Editing a nanobody against the adaptor protein ClpS

The target was the ATP-dependent Clp protease adaptor protein ClpS from Williamwhitmania taraxaci.

Target sequence: MEDLLDELNLKQVLVLHNDEVNEFVYVVDTLVEVCDHGSLQAEQCTLITHYKGKCNVKYGSLTRLKPIKDELNRRGLQATIENSLS

Starting nanobody, numbered sequentially along the chain: EVQLVESGGGLVQPGGSLRLSCAASGRTYSMPLMGWFRQAPGKGRELVASISSSSGVAYYPDSVEGRFTISRDNAKRMVYLQMNSLRAEDTAVYYCAAIRARLGGPDEVYWGQGTQVTVSS

Predicted structure:
């Protein structure tokens, strides 16, 4: 039962969106601190977001992702949780 | 003031290669991003590559991905653009740029003078 629920929950994705406000370096540092990115991953995600409009920054369960999304939003970033199955 | 100096442009046949160089000042080289843009006659400037000053992670638009490579040499404060498999549509003035970006917002860009690349038979 838990494995099935975990599999369904692992289908959520945390998405970072452009906001036209936050500086590149601030976004990179925030992804490292809040999303546990290595610096290369954080820089890649920030570049993709800047030029393409959004980037998937973390996959996981809603339970795991929601506090991360809320903290990103508190720090002024535009983050959403989306269902990777849809 | 911010100073960027491009070199390496020229005339090349389709399918050929060129390597562009950009000498940057310490202040310019320390900007969060460095990049190359190009402007074809009658067109606006478009990004062809950017590179993070801290990690060296690069971004390329689809039109040049796989053909162009941006790189840097920190000891010489140089940024390079290796252009392979050149096509006529790559003909443009190429500009080195130092970039302060806000996420998705307009970039604050410091421009070099440009170097002409012409791809012709």
């Amino acid at each position: 039962m838990e494995d099935l629920l975990d599999e369904l929950n692992l289908k959520q994705v945390l998405v970072l969106h452009n906001d036209e406000v936050n500086e590149f370096v601030y976004v990179v540092d925030t992804l490292v601190e809040v999303c546990d990115h290595g610096s290369l991953q954080a820089e890649q995600c920030t570049l993709i977001t800047h030029y393409k409009g959004k980037c998937n920054v973390k996959y996981g369960s809603l339970t795991r992702l929601k506090p991360i999304k809320d903290e990103l939003n508190r720090r002024g970033l535009q983050a959403t949780i989306e269902n990777s199955l849809s | 003031e911010v100073q960027l100096v491009e070199s390496g442009g020229g005339l090349v046949q389709p399918g050929g290669s060129l390597r562009l160089s950009c000498a940057a000042s310490g202040r310019t080289y320390s900007m969060p991003l460095m990049g190359w843009f190009r402007q074809a006659p009658g067109k606006g400037r478009e990004l062809v590559a950017s590179i993070s000053s801290s990690s060296g992670v690069a971004y390329y638009p689809d039109s040049v991905e796989g053909r162009f490579t941006i790189s840097r040499d920190n000891a010489k404060r140089m940024v390079y653009l290796q252009m392979n498999s050149l096509r006529a549509e790559d003909t443009a003035v190429y500009y080195c740029a130092a970039i302060r970006a806000r996420l998705g917002g307009p970039d604050e860009v410091y421009w070099g003078q440009g170097t002409q690349v012409t791809v012709s038979s």

All structures and effects on binding were predicted by computer, and none was measured.

The first variant changed the binder's valine 57 to threonine, alanine 58 to glycine and glycine 104 to histidine. In CDR2, Val57 lay against target Leu40, Glu43, Gln44 and Leu47, and Ala58 grazed that Leu47. In CDR3, the Gly104 backbone hydrogen-bonded to target Asn18 and His50. The binder carrying these edits was predicted to fall far short of the starting design, which remained the current lead. No reliable pose emerged, so crowding at position 104 was only a possible explanation.

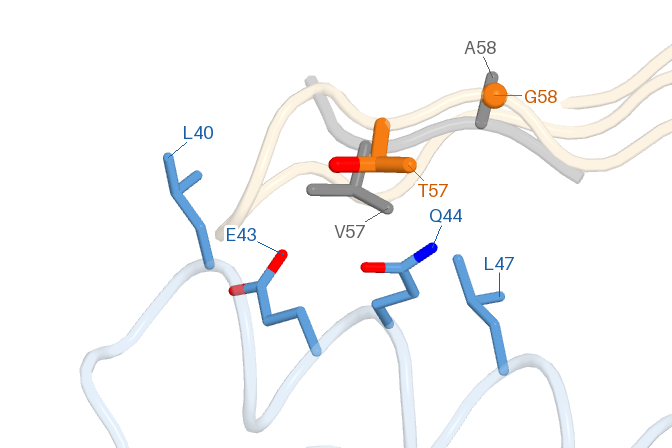
Valine 57 to threonine and alanine 58 to glycine on the earlier design's pose, with old side chains gray, new ones orange and target Leu40, Glu43, Gln44 and Leu47 blue. In every panel, a dashed line is a polar contact in that particular model; the description keeps to bonds found in a majority of the models.

The next edits, both in CDR2, were serine 52 to leucine and glycine 56 to threonine. Ser52 hydrogen-bonded to target Glu43, while Gly56 had no lasting contact. This variant was predicted to bind far more tightly and became the current lead. Leu52 nestled against target Phe24, Glu43 and Leu47, whereas Thr56 found no partner. Covering this partly hydrophobic helical surface probably outweighed losing the bond from Ser54 to target Glu43 and the contacts of Leu33 and Val57 with target Leu47, although neither edit was tested alone.

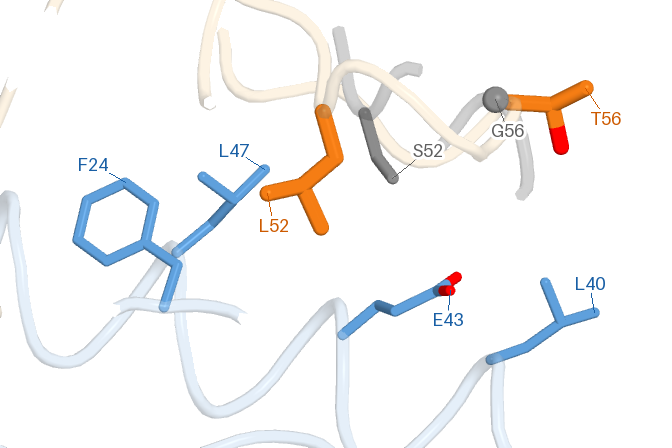
Serine 52 to leucine and glycine 56 to threonine, with target Phe24, Leu40, Glu43 and Leu47.

Leucine 52 to arginine was then combined with tyrosine 59 to arginine and arginine 102 to histidine. Leu52 covered the patch around target Phe24, and Tyr59 in CDR2 rested on target Leu47, Tyr51 and Lys52. Arg102 in CDR3 followed the target loop from Val21 to Glu23, forming a salt bridge with the glutamate. The predicted binding outlook was strongly negative, and the edits were dropped. The complex could not be modelled reliably, but placing charges against hydrophobic residues and weakening the salt bridge were plausible costs.

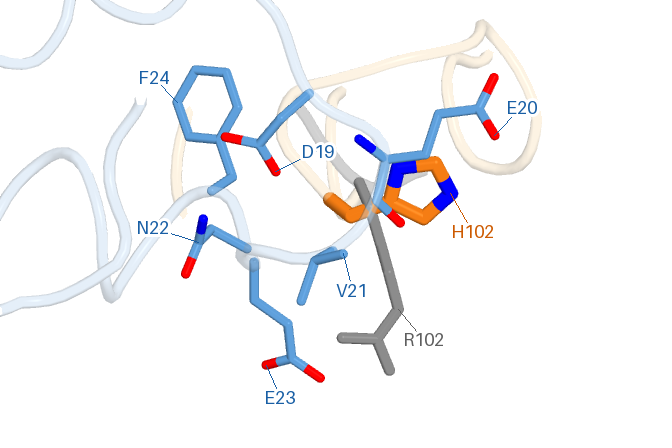
Arginine 102 to histidine, with target residues Asp19 through Phe24.

Within CDR3, another variant changed arginine 100 to lysine and glycine 105 to arginine. Arg100 had no steady partner, and Gly105 only brushed target Glu20 and His50. The binder bearing this pair was predicted to perform much like the current lead, which was retained. Arg105 leaned on target Glu20 and hydrogen-bonded to its backbone, but Asp107 lost its bond to target His50, so gains and losses may have cancelled.

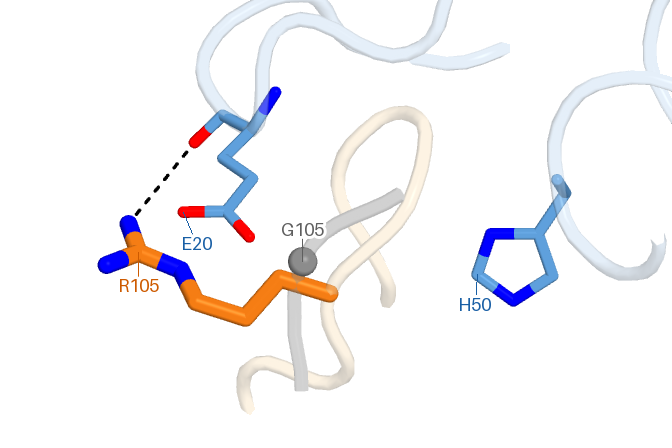
Glycine 105 to arginine, with target Glu20 and His50.

Next came leucine 103 to methionine and glycine 104 to arginine. Leu103 sat among target Asn18, Asp19, Val27, Thr49 and His50, and both binder residues hydrogen-bonded to the target loop through their backbones. Under these edits, interaction was predicted to be strongly disfavoured, and neither was kept. No dependable pose was found, though such a close backbone approach probably left little room for arginine.

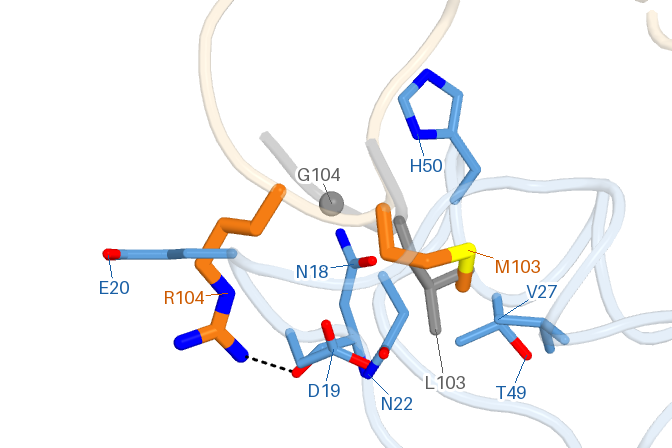
Leucine 103 to methionine and glycine 104 to arginine, with target Asn18, Asp19, Val27, Thr49 and His50.

The following variant changed leucine 52 to phenylalanine, glycine 104 to alanine and aspartate 107 to glutamine. Leu52 touched target Phe24, Glu43 and Leu47, while Gly104 and Asp107 both hydrogen-bonded to target His50. In short, much worse binding was expected, and the current lead stood. Phe52 additionally reached target Val28 and Ala104 pressed on target Asn18 through Glu20, but Gln107 had no steady contact. Leu103 also lost its contact with target His50 and its backbone bond to Glu20, suggesting that even a neighbouring methyl group might disturb CDR3.

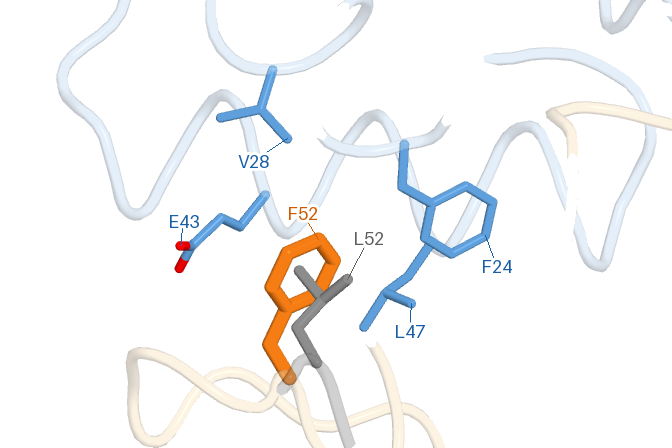
Leucine 52 to phenylalanine, with target Phe24, Val28, Glu43 and Leu47.

Glycine 105 to arginine returned, now with aspartate 107 to glutamate. Gly105 skimmed target Glu20 and His50, and Asp107 hydrogen-bonded to that histidine. The binder carrying both edits was predicted to outperform the current lead and replaced it. Arg105 lay against target Glu20 and Ala101 gained contact with target Phe24, while Glu107 had no steady partner. Both gains had also appeared in the earlier, neutral Arg105 variant, so the contacts did not explain the improvement.

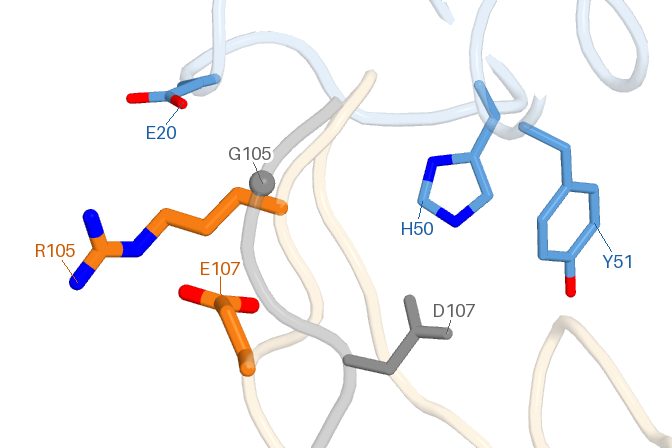
Glycine 105 to arginine and aspartate 107 to glutamate, with target Glu20, His50 and Tyr51.

In CDR2, serine 50 to tyrosine was paired with tyrosine 59 to glutamine. Ser50 hydrogen-bonded to target Tyr51, and Tyr59 spanned target Leu47, Ile48, Tyr51 and Lys52. This variant was predicted to bind far less tightly than the current lead and was discarded. Its pose was uncertain, but adding one ring and removing another may have spoiled the fit around target Tyr51.

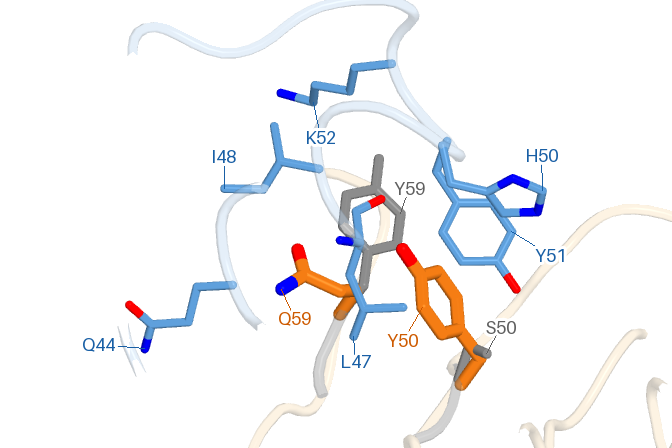
Serine 50 to tyrosine and tyrosine 59 to glutamine on the earlier design's pose, with target Leu47, Ile48, Tyr51 and Lys52.

Serine 50 to alanine was tried with leucine 103 to aspartate. Ser50 bonded to target Tyr51, while Leu103 reached target Val27 and Thr49. The computed binding outlook was sharply negative, leaving the current lead unchanged. There was no trustworthy pose, but alanine lacks serine's hydroxyl, and burying a carboxylate in place of leucine would probably be costly.

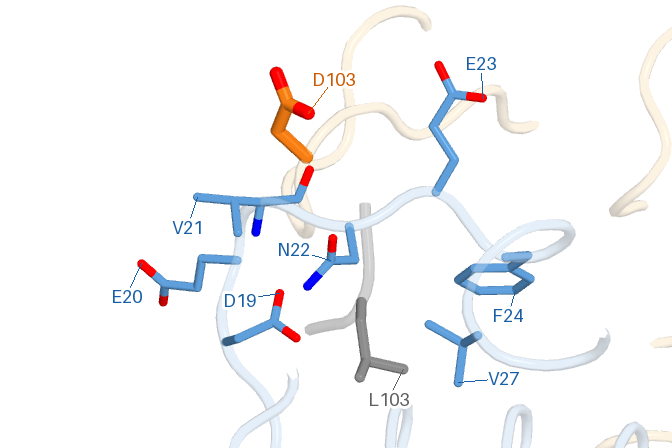
Leucine 103 to aspartate on the earlier design's pose, with target Asp19 through Phe24 and Val27.

The next variant changed alanine 58 to threonine and arginine 102 to lysine. Ala58 scarcely met target Leu47, whereas Arg102 ran along target Glu20 through Glu23. The binder bearing these edits was predicted to match the current lead and was not adopted. The Thr58 backbone hydrogen-bonded to target Gln44, and Lys102 preserved both the loop packing and the salt bridge to target Glu23. Either long, positive side chain therefore seemed acceptable.

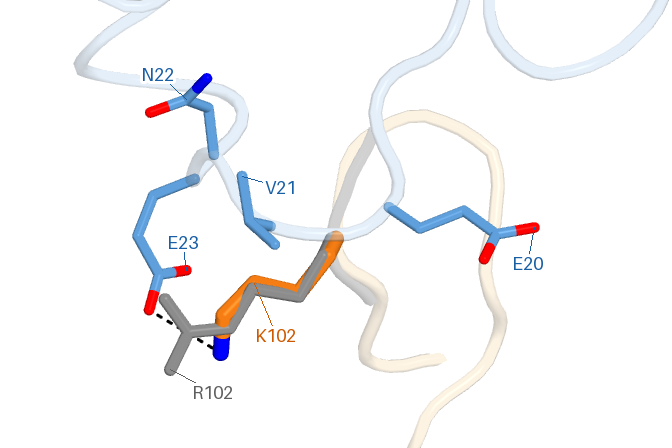
Arginine 102 to lysine, with target Glu20, Val21, Asn22 and Glu23.

The same positions were edited again, alanine 58 to methionine and arginine 102 to valine. Ala58 bordered target Leu47, and Arg102 paired with target Glu23. Interaction was predicted to be heavily disfavoured, and the edits were set aside. No reliable pose resulted, but valine, unlike lysine, presumably lacked the reach and charge for this acidic loop.

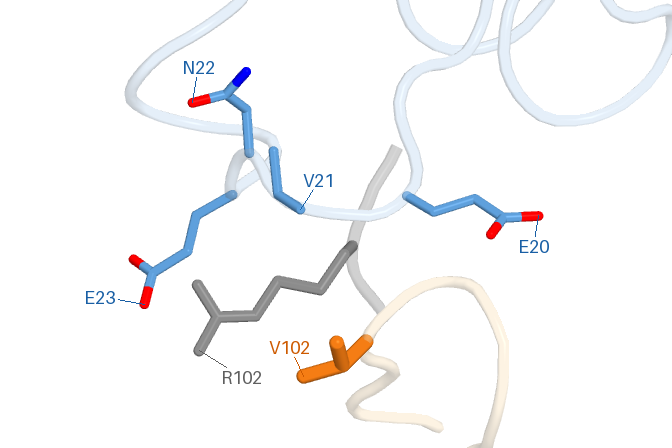
Arginine 102 to valine on the earlier design's pose, with target Glu20 through Glu23.

Serine 30 to leucine and proline 32 to aspartate, both in CDR1, came with proline 106 to valine in CDR3. None of the old residues held a steady target contact in the current lead. In brief, better binding was expected, and this variant became the current lead. Asp32 met target Phe24, Val106 grazed target His50 and Leu30 had no lasting contact, while Arg102 lost its bond to the backbone of target Val21. The new packing may have helped, as may freeing two loops from proline's constraints.

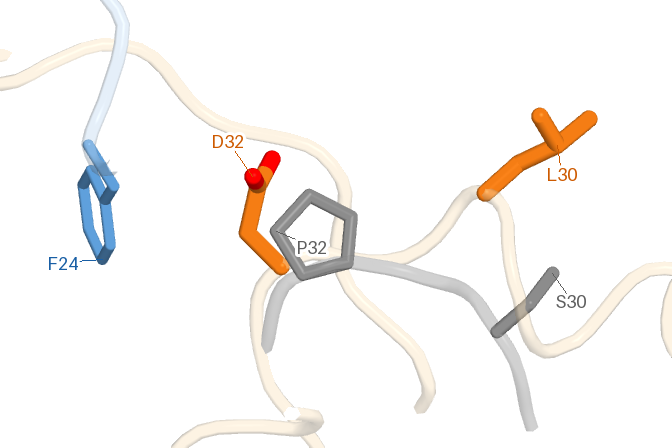
Proline 32 to aspartate and serine 30 to leucine, with target Phe24.

Leucine 33 to alanine, leucine 52 to valine and glycine 104 to phenylalanine followed. Both leucines touched target Phe24, and Gly104 now shared a backbone hydrogen bond with target Asp19. The binder carrying these edits was predicted to underperform the current lead by a wide margin and was dropped. Its placement was unresolved, but shorter side chains may have uncovered target Phe24 while the new ring crowded the loop.

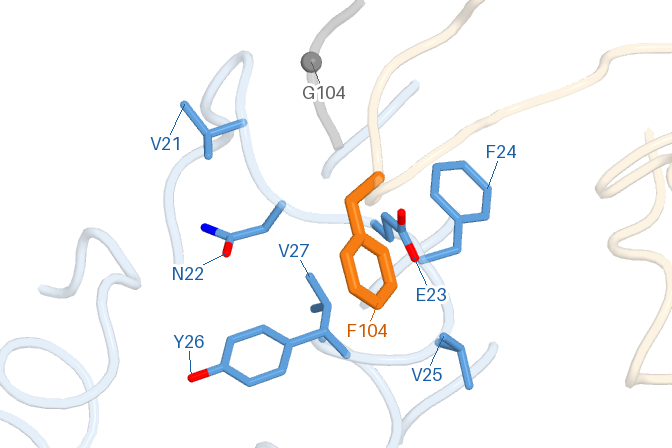
Glycine 104 to phenylalanine on the earlier design's pose, with target Val21 through Val27.

Another variant changed leucine 33 to valine and arginine 102 to tyrosine. Leu33 in CDR1 rested on target Phe24, and Arg102 formed the salt bridge to target Glu23. It was predicted to bind much less tightly than the current lead and was not kept. Without a dependable pose, the missing charge and shorter hydrophobic side chain both remained possible causes.

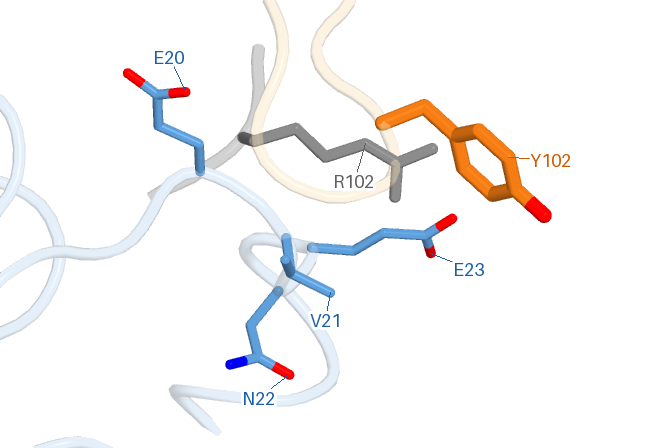
Arginine 102 to tyrosine on the earlier design's pose, with target Glu20 through Glu23.

Serine 50 to aspartate was combined with leucine 103 to phenylalanine. Ser50 hydrogen-bonded to target Tyr51, and Leu103 fitted among target Asn18, Asp19, Val27 and Thr49. The modelled binding outlook was strongly negative, so the current lead stayed. Asp50 kept the bond to target Tyr51, while Phe103 reached target Leu16 and Thr46 but lost Asp19 and the bond to His50. The ring may have shifted CDR3, or Asp50 may have been costly to shield from water.

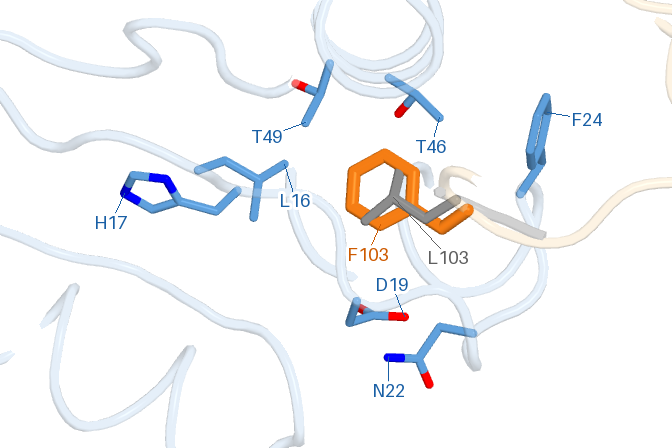
Leucine 103 to phenylalanine, with target Leu16, Asp19, Asn22, Thr46 and Thr49.

The next pair was serine 55 to methionine and tyrosine 59 to histidine. Ser55 in CDR2 hydrogen-bonded to target Glu43, and Tyr59 covered target Leu47, Tyr51 and Lys52. The binder bearing them was predicted to perform far below the current lead and was discarded. Met55 made no steady contact and His59 no longer reached target Lys52, which together probably loosened the hold on the helix.

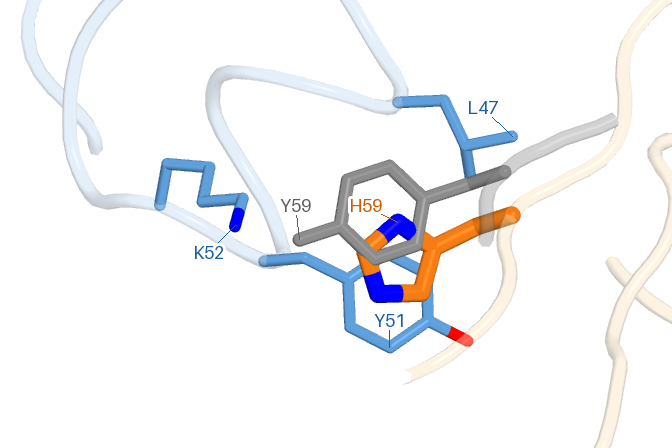
Tyrosine 59 to histidine, with target Leu47, Tyr51 and Lys52.

Serine 55 to glycine then accompanied leucine 103 to isoleucine. Ser55 bonded to target Glu43, while Leu103 lay between the target loop and Thr49. Under these edits, interaction was expected to be greatly disfavoured, and neither was retained. The pose was unreliable, but the missing hydroxyl or isoleucine's branching close to the backbone could have been responsible.

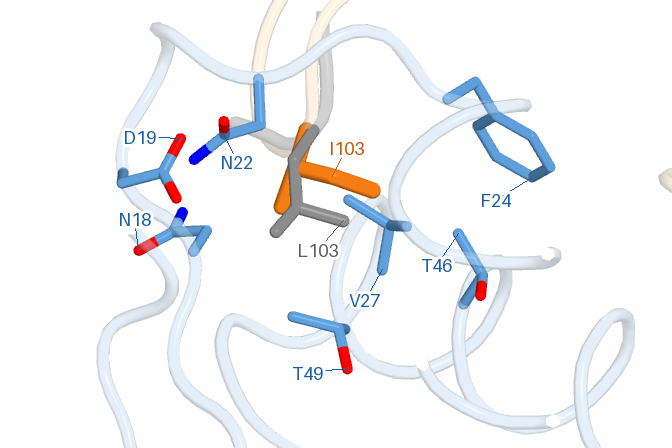
Leucine 103 to isoleucine, with target Asn18, Asp19, Val27 and Thr49.

A further variant changed tyrosine 59 to phenylalanine and alanine 101 to tryptophan. Tyr59 lay on target Leu47, Tyr51 and Lys52, and Ala101 in CDR3 touched target Phe24. Put briefly, far worse binding was predicted, and the current lead remained. No convincing pose emerged. Tryptophan's bulk seemed the likelier problem, although a role for the tyrosine hydroxyl could not be excluded.

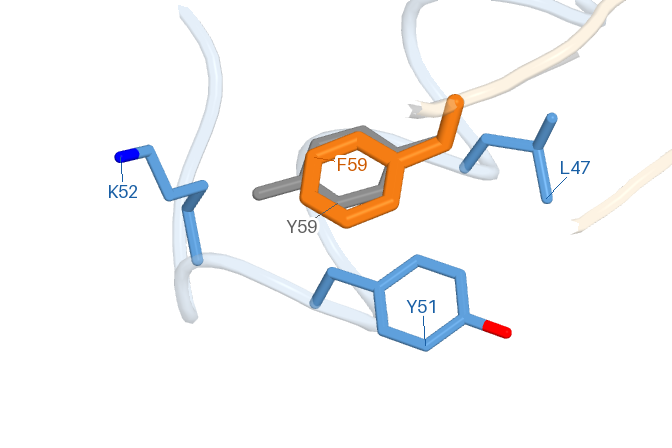
Tyrosine 59 to phenylalanine on the earlier design's pose, with target Leu47, Tyr51 and Lys52.

Leucine 52 to asparagine was paired with arginine 102 to tyrosine. Leu52 contacted target Phe24, Glu43 and Leu47, and Arg102 lined target Glu20 through Glu23. The binder carrying this pair was predicted to fall far behind the current lead and was dropped. It could not be placed reliably, but losing hydrophobic cover and a positive charge plausibly accounted for the result.

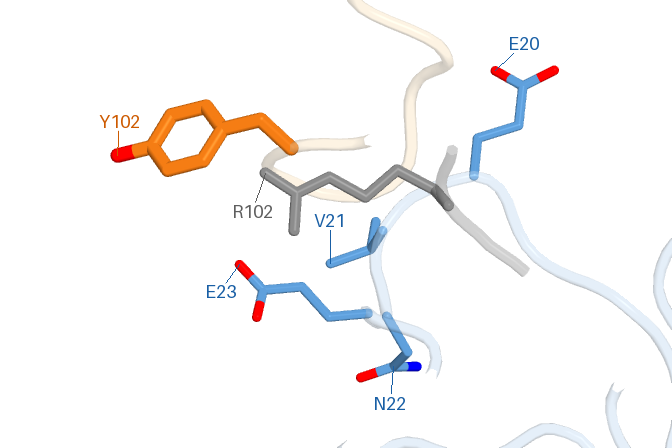
Arginine 102 to tyrosine, with target Glu20, Val21, Asn22 and Glu23.

The best design overall thus carried serine 30 to leucine, proline 32 to aspartate, serine 52 to leucine, glycine 56 to threonine, glycine 105 to arginine, proline 106 to valine and aspartate 107 to glutamate. It was predicted to bind far better than the starting nanobody, with a confidently modelled interface.

Final sequence: EVQLVESGGGLVQPGGSLRLSCAASGRTYLMDLMGWFRQAPGKGRELVASILSSSTVAYYPDSVEGRFTISRDNAKRMVYLQMNSLRAEDTAVYYCAAIRARLGRVEEVYWGQGTQVTVSS

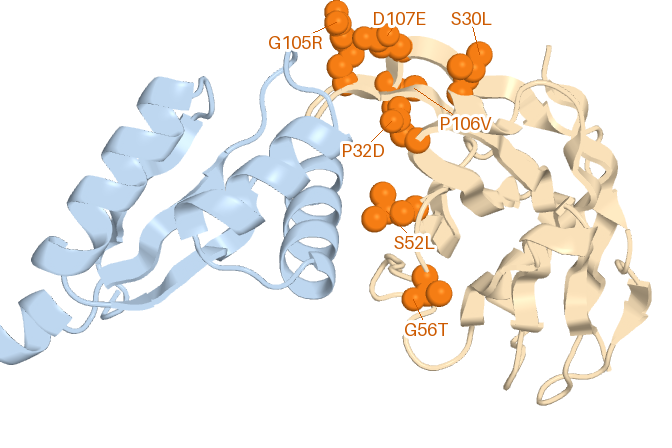
The whole final complex, with the target pale blue, the binder pale orange and side chains that differ from the start as orange spheres.

Because edits always came in groups, the preferences at single positions remained inferences. Along the target's acidic loop, the predictions favoured a closely fitted CDR3: a small Ala101 beside target Phe24, arginine or lysine at 102 for target Glu23, Leu103 against target Val27 and Thr49, and Gly104 where the backbones met. Arg105 on target Glu20 was compatible with this fit.

On the target's helices, the predictions favoured binder Leu33 and Leu52 around target Phe24, with Asp32 alongside. They also favoured small hydrogen-bonding serines at binder positions 50 and 55, for target Tyr51 and Glu43 respectively, and Tyr59 across target Leu47, Tyr51 and Lys52. Predicted gains came from variants that added packing around an intact core. The changes to avoid were removing the charge at binder position 102, replacing Leu103, enlarging positions 101 or 104, and exchanging the leucines, serines or tyrosine that held the helices.